# Substitutions in a nanobody modelled against a DUF6504 domain-containing protein

The target was a DUF6504 domain-containing protein.

Target sequence: MDTMHREEVATVWTTSSGAPERFIWHRRRFIVCARPIPWMSRVRWWKDNTDLVGTKNALMVERPMWQVQAKALDDGEMLIFDLAVGAGPQWSIRVVSD

Starting nanobody, numbered sequentially rather than by an antibody scheme: EVQLVESGGRLVRTGGSLRLSCAASGFTFSSDLMGWFRQAPGKEREVVAAIVLILGTTWHADSVKGRFTISRDNAKNTVYLQMNSLKPEDTAVYYCAALGYTLRTGEIIEYWGQGTQVTVSS

A model of the two together, with the target as the first chain:
């Protein structure tokens, strides 16, 4: 499926402290309905050629994340999402599944 | 469609300065990392500098530390490389790269620009 490599995004509105409070994903409106949980993901910079240039341990960088419980306004569906904080209003999003 | 467009490469004299720009479009700046790579003729591509977009944390290769500075303007989805005290050894095609870390699969996806030529004359 060509969408396997496609990063999903949401348009996010935040509180004054930066926590997500509502977002749009797949044209559906969601409201965060429990206290969002911040955490930090660590990601390796490089999967290509960095082994050859003396950066073989790669840059380990921290990625600010939120886990949220949110309710869809259209049908009341409750889902848990991971959100990766973006530099603008578009944040990467994933539904948390079993 | 994701695009990274570099600009600013040109001919400069040894000791000169130059600022490269990389504008990102077509995906959110939800990717965590952008950076600059360079490739001189007959040499392997090497990382020059990187920046964590949301945190602003930077990294610079030892060969450019103190001379080059990576920076960002998140409002414009643009990353810059300020290059000072240029040497003939800095002559290369400079590529902008962005790391797209997928949450769905945990896969890392790389996006690359087409490159901009920097030539430093003696």
């Amino acid at each position: 499926m060509d969408t396997m490599h496609r990063e999903e995004v949401a348009t996010v509105w935040t509180t004054s402290s930066g926590a997500p409070e509502r977002f749009i994903w797949h044209r559906r409106r969601f409201i965060v309905c429990a206290r969002p949980i911040p955490w930090m993901s660590r990601v390796r910079w490089w999967k290509d050629n960095t082994d050859l240039v003396g950066t073989k341990n790669a840059l380990m960088v921290e990625r600010p994340m939120w886990q949220v419980q949110a309710k869809a306004l259209d049908d009341g569906e409750m889902l848990i999402f991971d959100l990766a904080v973006g530099a603008g209003p578009q944040w990467s999003i994933r539904v948390v599944s079993d | 469609e994701v695009q990274l467009v570099e600009s600013g490469g040109r001919l400069v004299r040894t000791g000169g300065s130059l600022r490269l720009s990389c504008a990102a479009s077509g995906f959110t700046f939800s990717s965590d990392l952008m950076g600059w790579f360079r490739q001189a003729p007959g040499k392997e591509r090497e990382v020059v500098a990187a920046i964590v977009l949301i945190l602003g944390t930077t990294w610079h290769a030892d060969s450019v530390k103190g001379r080059f500075t990576i920076s960002r303007d998140n409002a414009k989805n643009t990353v810059y490389l300020q290059m000072n005290s240029l040497k003939p050894e800095d002559t290369a095609v400079y590529y902008c790269a962005a790391l797209g870390y997928t949450l769905r699969t945990g896969e890392i996806i790389e996006y690359w620009g087409q490159g901009t030529q920097v030539t430093v004359s003696s």

All structures and binding outcomes reported here were computed, and none was measured.

## 1. Alanine in place of Leu33

The first mutant carried alanine in place of Leu33 in the binder's CDR1. The leucine had no assignable contacts, since the starting design could not be placed reliably on the target. The modelled interface improved greatly, and this mutant became the baseline. Ala33 lay against target Trp45 and Val61, suggesting that this hydrophobic patch had room for a methyl group but was crowded by leucine.

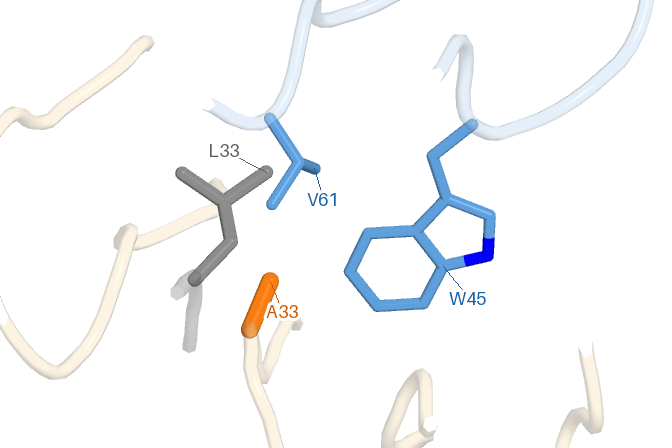
Alanine (orange, the new side chain) in place of Leu33 (gray, the old), with target Trp45 and Val61 in blue. Here and below, any dashes link polar atoms that lie close in one sampled model; the discussion ignores those that don't recur across predictions.

## 2. Threonine in place of Ile109

Threonine was introduced in place of Ile109, a CDR3 residue with no persistent target contact. Predicted binding was essentially unchanged, and the baseline was kept. Thr109 also formed no lasting contact, which probably explained why added polarity mattered little.

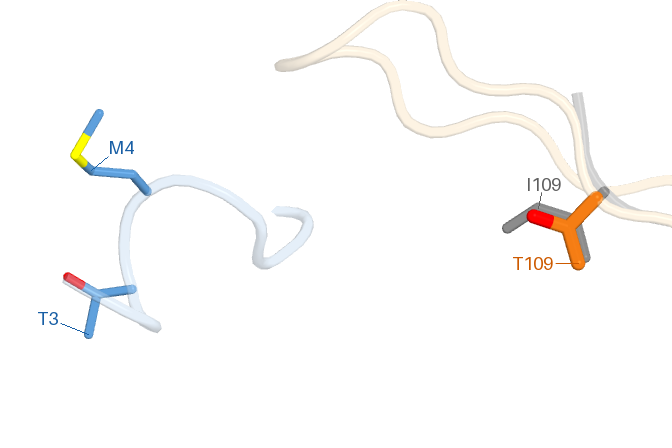
Threonine in place of Ile109, with target Thr3 and Met4.

## 3. Aspartate in place of Leu103

This mutant had aspartate in place of Leu103 in CDR3. The leucine rested against target Met65, Asp82, Ser92, Ile93 and Arg94, and made backbone hydrogen bonds to Glu7 and Arg94. The substitution was predicted to weaken binding severely and was discarded. No reliable binding geometry remained. A carboxylate is costly to bury, and here it may also have been repelled by target Asp82.

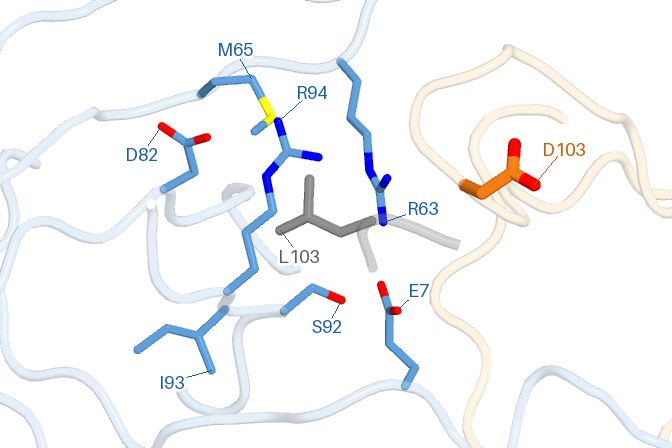
Aspartate in place of Leu103, overlaid on the baseline pose, with target residues including Met65, Asp82 and Arg94.

## 4. Tyrosine in place of Leu103

Tyrosine was next tested in place of Leu103, in the site lined by target Met65, Asp82 and Ser92 to Arg94. The mutant was predicted to bind far more weakly, so leucine stayed. The complex could not be modelled with confidence. Although largely hydrophobic, the long, flat tyrosine side chain probably fitted less well than branched leucine.

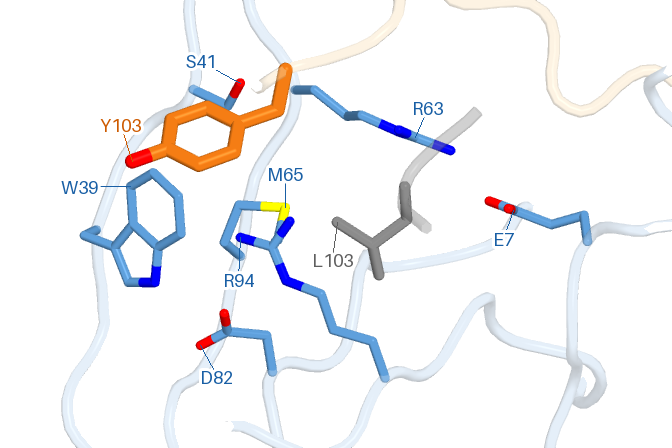
Tyrosine in place of Leu103, overlaid on the baseline pose, with target residues including Trp39, Arg63, Met65 and Asp82.

## 5. Histidine in place of Leu103

Histidine in place of Leu103 presented a smaller ring to the same site around target Met65 and Ile93. The modelled interface deteriorated sharply, and the baseline stood. The nanobody again lacked a dependable placement, perhaps because a polar, planar imidazole reproduced leucine's packing poorly.

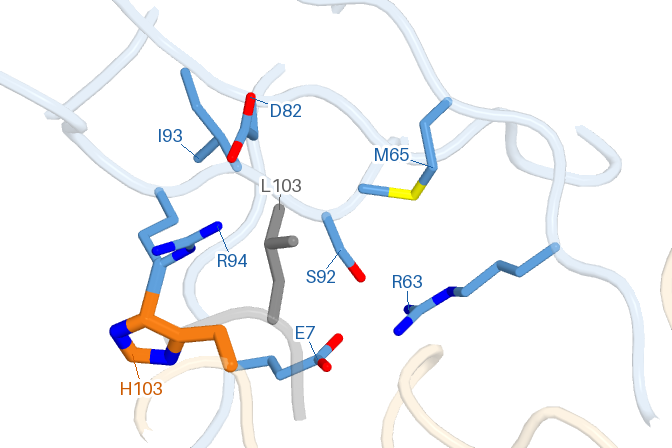
Histidine in place of Leu103, with target residues including Met65, Asp82, Ile93 and Arg94.

## 6. Valine in place of Ala33

Valine was put in place of Ala33, which touched target Trp45 and Val61. This was expected to reduce affinity, and alanine was retained. Val33 kept both partners, but the nanobody shifted. Binder Thr102 gained packing with target Glu7, while binder Trp59, Ala97 and Leu99 parted from target Trp46, Trp45 and Val61, respectively. The added bulk apparently pushed neighbouring hydrophobic surfaces apart.

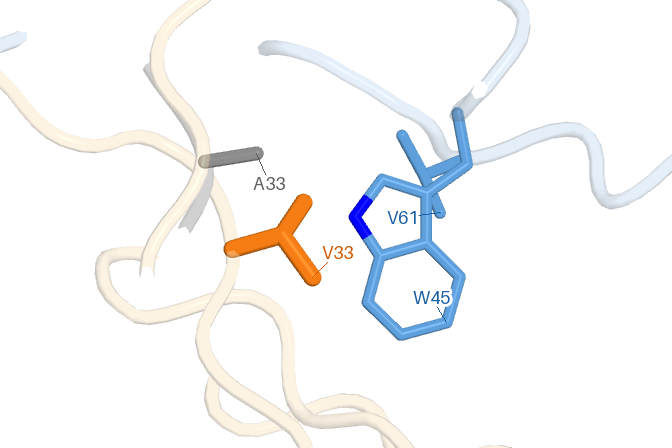
Valine in place of Ala33, with target Trp45 and Val61.

## 7. Arginine in place of Tyr111

The next substitution was arginine in place of Tyr111, a CDR3 residue that did not consistently touch the target. The mutant was predicted to bind about as tightly as the baseline and was not adopted. Arg111 found no stable partner either, consistent with a position outside the interface. Binder Val52 lost contact with target Val61 at no evident cost.

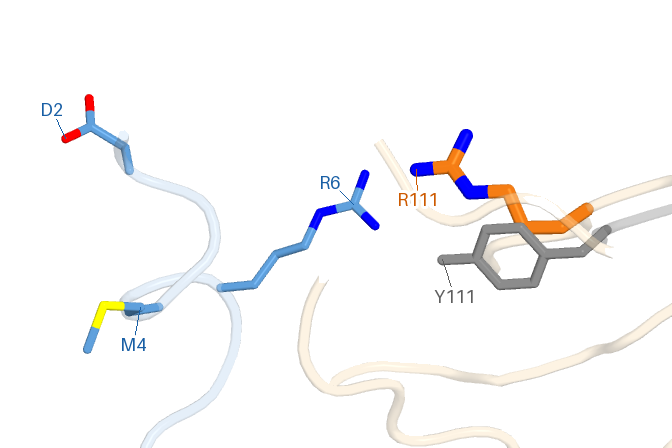
Arginine in place of Tyr111, with target Asp2, Met4 and Arg6.

## 8. Glutamine in place of Ala33

Glutamine in place of Ala33 put a long, polar side chain where a methyl group had met target Trp45 and Val61. It was predicted to diminish binding drastically and was rejected. As with leucine, no trustworthy pose emerged. The series pointed to a tight size limit, possibly compounded here by the cost of burying an amide.

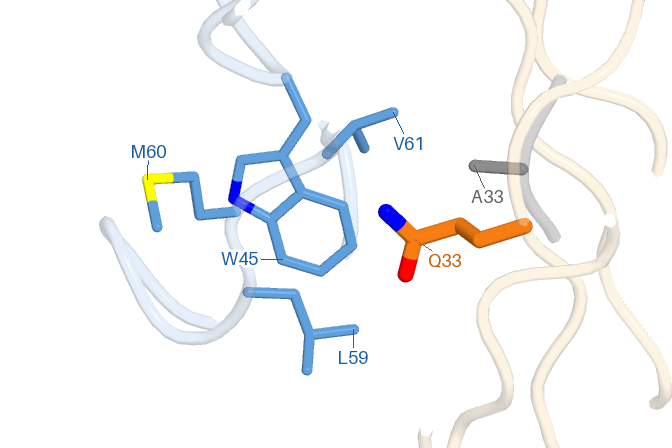
Glutamine in place of Ala33, with target Trp45, Leu59, Met60 and Val61.

## 9. Asparagine in place of Ile109

Asparagine was examined in place of Ile109, which had no regular partner on the target. Expected affinity remained about the same, and isoleucine was kept. Asn109 likewise made no sustained contact. Elsewhere, binder Arg45 formed a salt bridge with target Asp48 and binder Thr102 met target Glu7, while binder Ala50 left target Trp46. Together with the threonine mutant, this suggested a tolerant position.

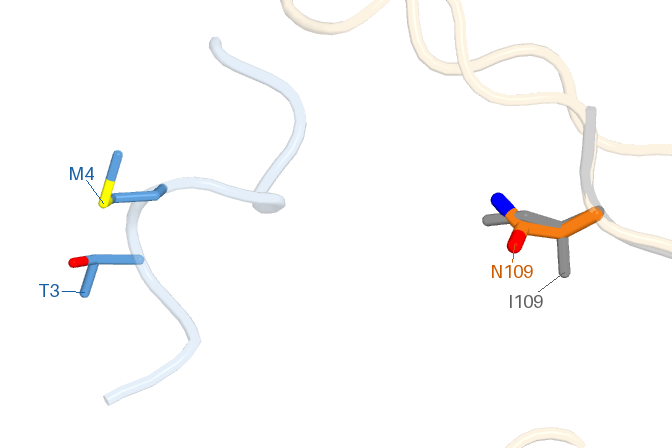
Asparagine in place of Ile109, with target Thr3 and Met4.

## 10. Asparagine in place of Val52 and leucine in place of Thr102

This mutant combined asparagine in place of Val52 in CDR2 with leucine in place of Thr102 in CDR3. Val52 had contacted target Leu59 and Val61, whereas Thr102 only grazed target Glu7 and Arg63. The pair was predicted to strengthen binding, and both entered the baseline.

Asn52 exchanged the valine's packing for a hydrogen bond to the backbone of target Glu62, and Leu102 settled against target Glu7. Binder Trp59 also gained contact with target Leu59, while binder Ala50 lost target Trp46. The amide's hydrogen bond, the leucine's larger surface or both could have helped, as neither substitution was tested alone.

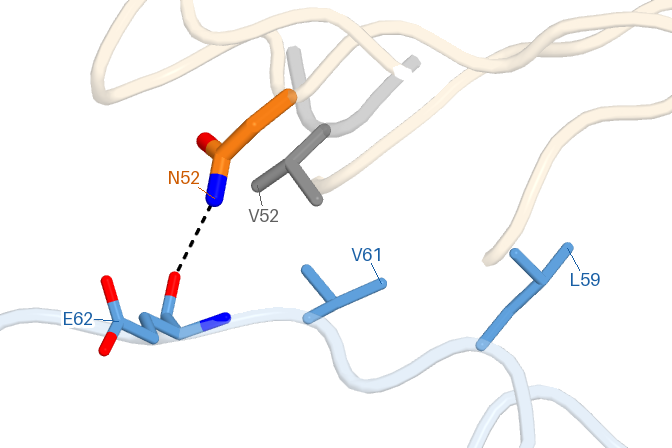
Asparagine in place of Val52, with target Leu59, Val61 and Glu62.

## 11. Valine in place of Ile54

Valine in place of Ile54 shortened a CDR2 side chain that lay across target Pro64, Val85, Gly86 and Ala87. The modelled interface neither improved nor deteriorated appreciably, and Ile54 remained. Val54 no longer reached Ala87 but kept the other partners, so a smaller branched residue appeared sufficient.

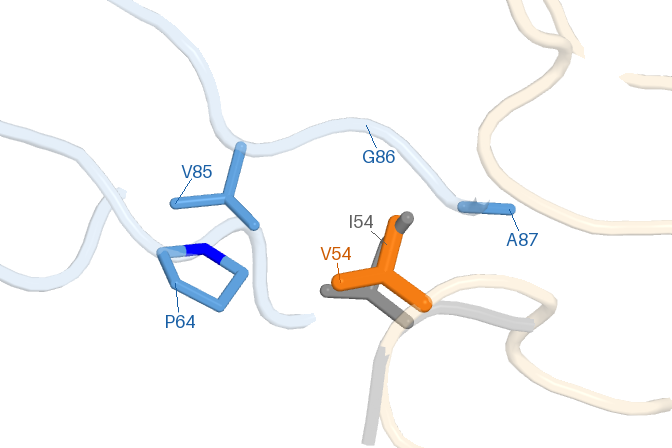
Valine in place of Ile54, with target Pro64, Val85, Gly86 and Ala87.

## 12. Lysine in place of Leu55

Lysine was introduced in place of Leu55, a CDR2 residue resting on target Glu62 and Pro64. This mutant was predicted to bind more weakly and was set aside. Lys55 formed a salt bridge with Glu62 but gave up the leucine's packing. An ion pair competing with water probably did not repay the loss of nonpolar contact with the proline ring.

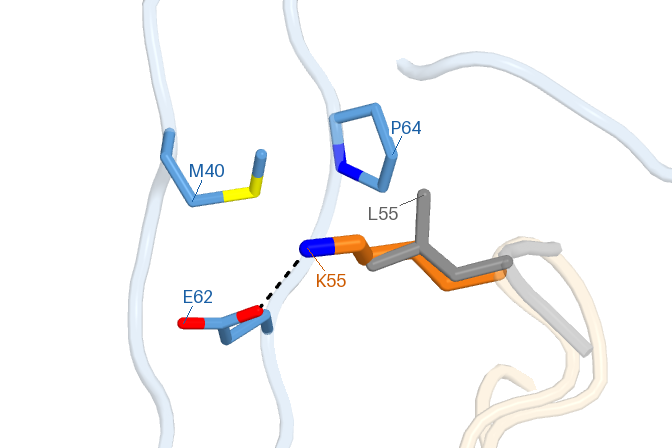
Lysine in place of Leu55, with target Met40, Glu62 and Pro64.

## 13. Histidine in place of Leu103, with Asn52 and Leu102 present

Histidine in place of Leu103 was retested on the updated baseline, where the leucine still contacted target Met65, Asp82 and Ser92 to Arg94. The substitution was expected to reduce affinity, though less severely than before, and was not retained.

This time a pose persisted. His103 kept the backbone hydrogen bond to target Glu7 and most of the packing, but lost Met65 and the backbone bond to Arg94. Binder Ala97 and Glu110 gained contact with target Trp46, and binder Phe37 lost target Trp45. Asn52 and Leu102 together may have helped the complex withstand a poorly fitting ring.

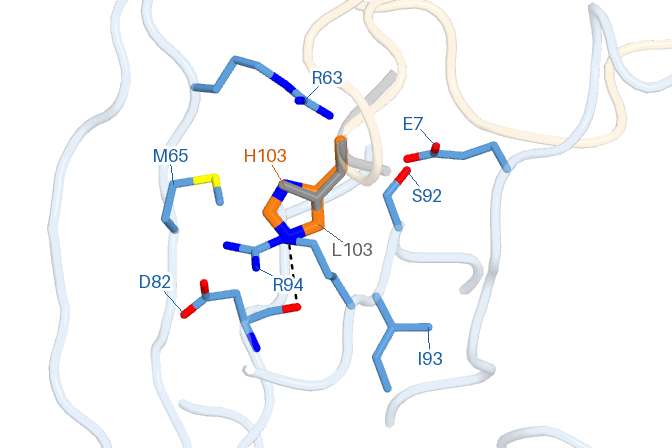
Histidine in place of Leu103, with target residues including Glu7, Met65, Asp82 and Arg94.

## 14. Tyrosine in place of Leu102

Tyrosine was tried in place of Leu102, whose partner was target Glu7. Predicted binding held level, and leucine was kept. Tyr102 maintained that contact and extended to target His5. The position seemed to accept either large side chain, with little to gain from the extra reach.

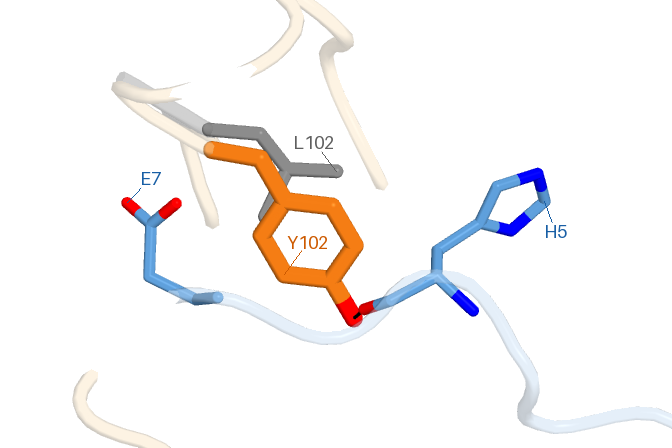
Tyrosine in place of Leu102, with target His5 and Glu7.

## 15. Valine in place of Tyr101

This mutant carried valine in place of Tyr101 in CDR3. The tyrosine lay against target Val43 and Arg63 and made a backbone hydrogen bond to Arg63. The substitution was predicted to boost binding and was carried into the baseline. Val101 preserved all those interactions, while binder Ala50 gained contact with target Leu59 and binder Leu103 with target Leu83. A compact, β-branched residue, which favors an extended backbone, may have seated the loop better against the target's strands.

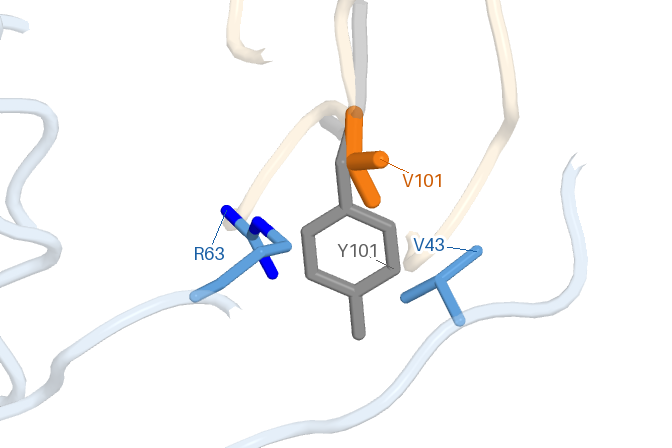
Valine in place of Tyr101, with target Val43 and Arg63.

## 16. Serine in place of Gly35

Serine in place of Gly35 added a side chain where CDR1 lightly brushed target Trp45. The modelled interface deteriorated, so glycine stayed. Ser35 made no consistent target contact, binder Phe37 separated from Trp45, and binder Ala50 and Trp59 both lost target Leu59. Even a small polar group may have disturbed the surrounding hydrophobic packing.

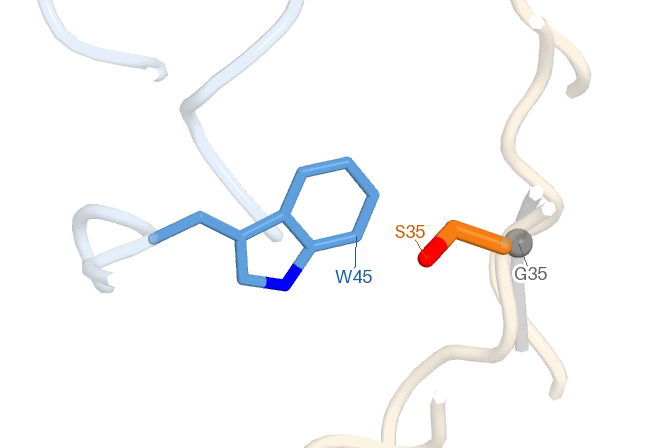
Serine in place of Gly35, with target Trp45.

## 17. Proline in place of Arg104

Proline was put in place of Arg104, a CDR3 residue whose backbone formed a hydrogen bond with target Glu7. The mutant was predicted to bind much more weakly and was dropped.

Pro104 only skimmed target Val9, and the nanobody moved. Binder Leu55 met target Met40, and binder Leu102 met target Val9 and Trp91, but binder Phe37 and Ala97 lost target Trp45, and binder Val47 lost Trp46. Proline has no backbone amide hydrogen and restricts loop shape, which probably accounted for both the missing bond and the displacement.

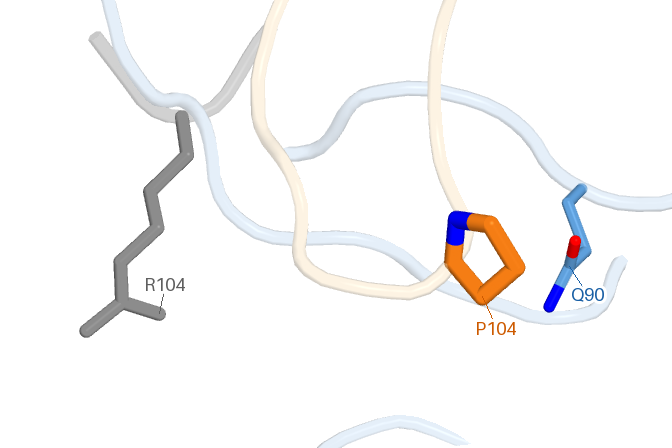
Proline in place of Arg104, with the previous binder overlaid on the mutant's pose and target Gln90 drawn.

## 18. Tryptophan in place of Val101

Tryptophan was tested in place of Val101, which contacted target Val43 and Arg63. It was predicted to diminish binding, and valine was retained. Trp101 kept those contacts and the backbone bond to Arg63, and also reached target Ser41 and Arg42. Binder Leu103 traded target Leu83 for Met65, and binder Glu110 gained packing with target Trp45. As with Tyr101, the Leu83 contact was absent, suggesting that a bulky ring here altered how Leu103 sat in its site.

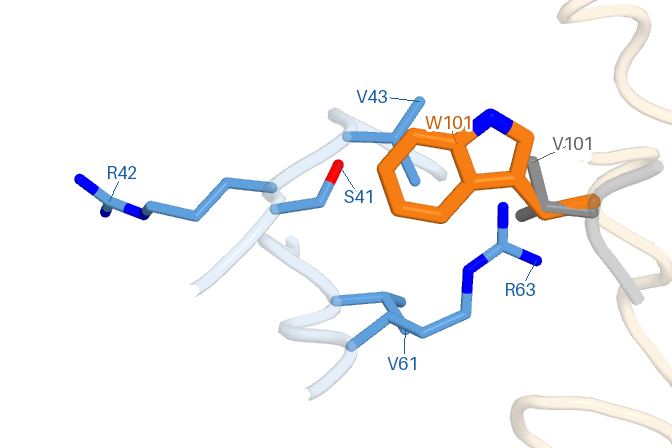
Tryptophan in place of Val101, with target Ser41, Arg42, Val43, Val61 and Arg63.

## 19. Aspartate in place of Asn52 and phenylalanine in place of Leu55

Aspartate in place of Asn52 was paired with phenylalanine in place of Leu55. Asn52 had hydrogen-bonded to the backbone of target Glu62, and Leu55 had rested on Glu62 and Pro64. The combination was expected to reduce affinity greatly, and neither substitution was kept.

Asp52 retained a hydrogen bond to that backbone, and Phe55 added target Met40 to the leucine's partners, while binder Phe37 lost target Trp46. These modest changes did not explain so large an effect. Negative charge near Glu62 or the bulk of the ring might have contributed, but their effects could not be separated.

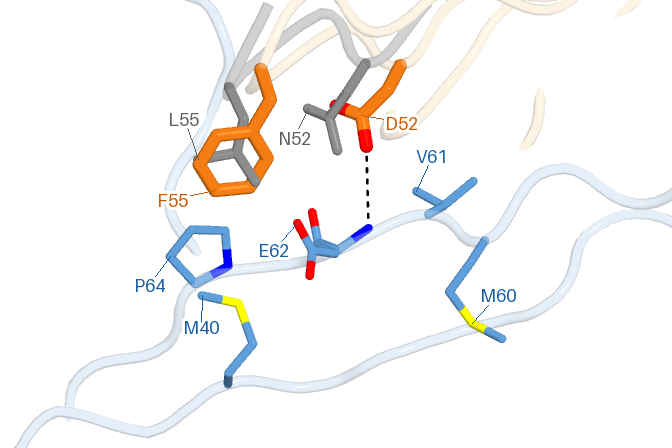
Aspartate in place of Asn52 and phenylalanine in place of Leu55, with target residues including Met40, Glu62 and Pro64.

## The best design and what the predictions favored

Mutant 15 ranked best overall, differing from the start by Ala33, Asn52, Val101 and Leu102. It was predicted to bind far more tightly than the starting nanobody, although its interface was modelled with only moderate confidence.

Final sequence: EVQLVESGGRLVRTGGSLRLSCAASGFTFSSDAMGWFRQAPGKEREVVAAINLILGTTWHADSVKGRFTISRDNAKNTVYLQMNSLKPEDTAVYYCAALGVLLRTGEIIEYWGQGTQVTVSS

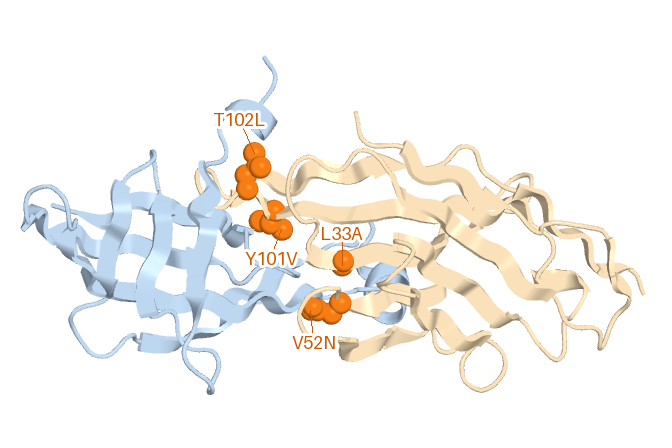
The final complex, with the target in pale blue, the binder in pale orange and the side chains that differ from the start as orange spheres.

The predictions favored a close hydrophobic fit over target Trp45, Trp46, Leu59 and Val61, supplied by binder Ala33, Phe37, Val47, Ala50, Trp59, Ala97 and Leu99. That fit appeared to need very small residues in CDR1, with alanine preferred at 33 and glycine at 35.

In CDR3, they favored compact valine at 101 and leucine at 103, the latter against target Asp82, Leu83 and Ser92 to Arg94, on a backbone able to hydrogen-bond to target Glu7, Arg63 and Arg94. In CDR2, they favored isoleucine or valine at 54 and leucine at 55, around target Pro64. Asn52 and Leu102 were supported as a pair, with tyrosine equally acceptable at 102. Binder Asp32 added a salt bridge to target Arg63 and binder Glu110 a hydrogen bond to target Trp45, but neither was varied. Positions 109 and 111 tolerated the substitutions tried.

The predictions disfavored added bulk at 33 or 35, large aromatic rings at 101, aspartate or rings at 103, proline at 104, lysine at 55, and Asp52 combined with Phe55. An extra contact or salt bridge gave no predicted benefit when it came at the expense of the central packing.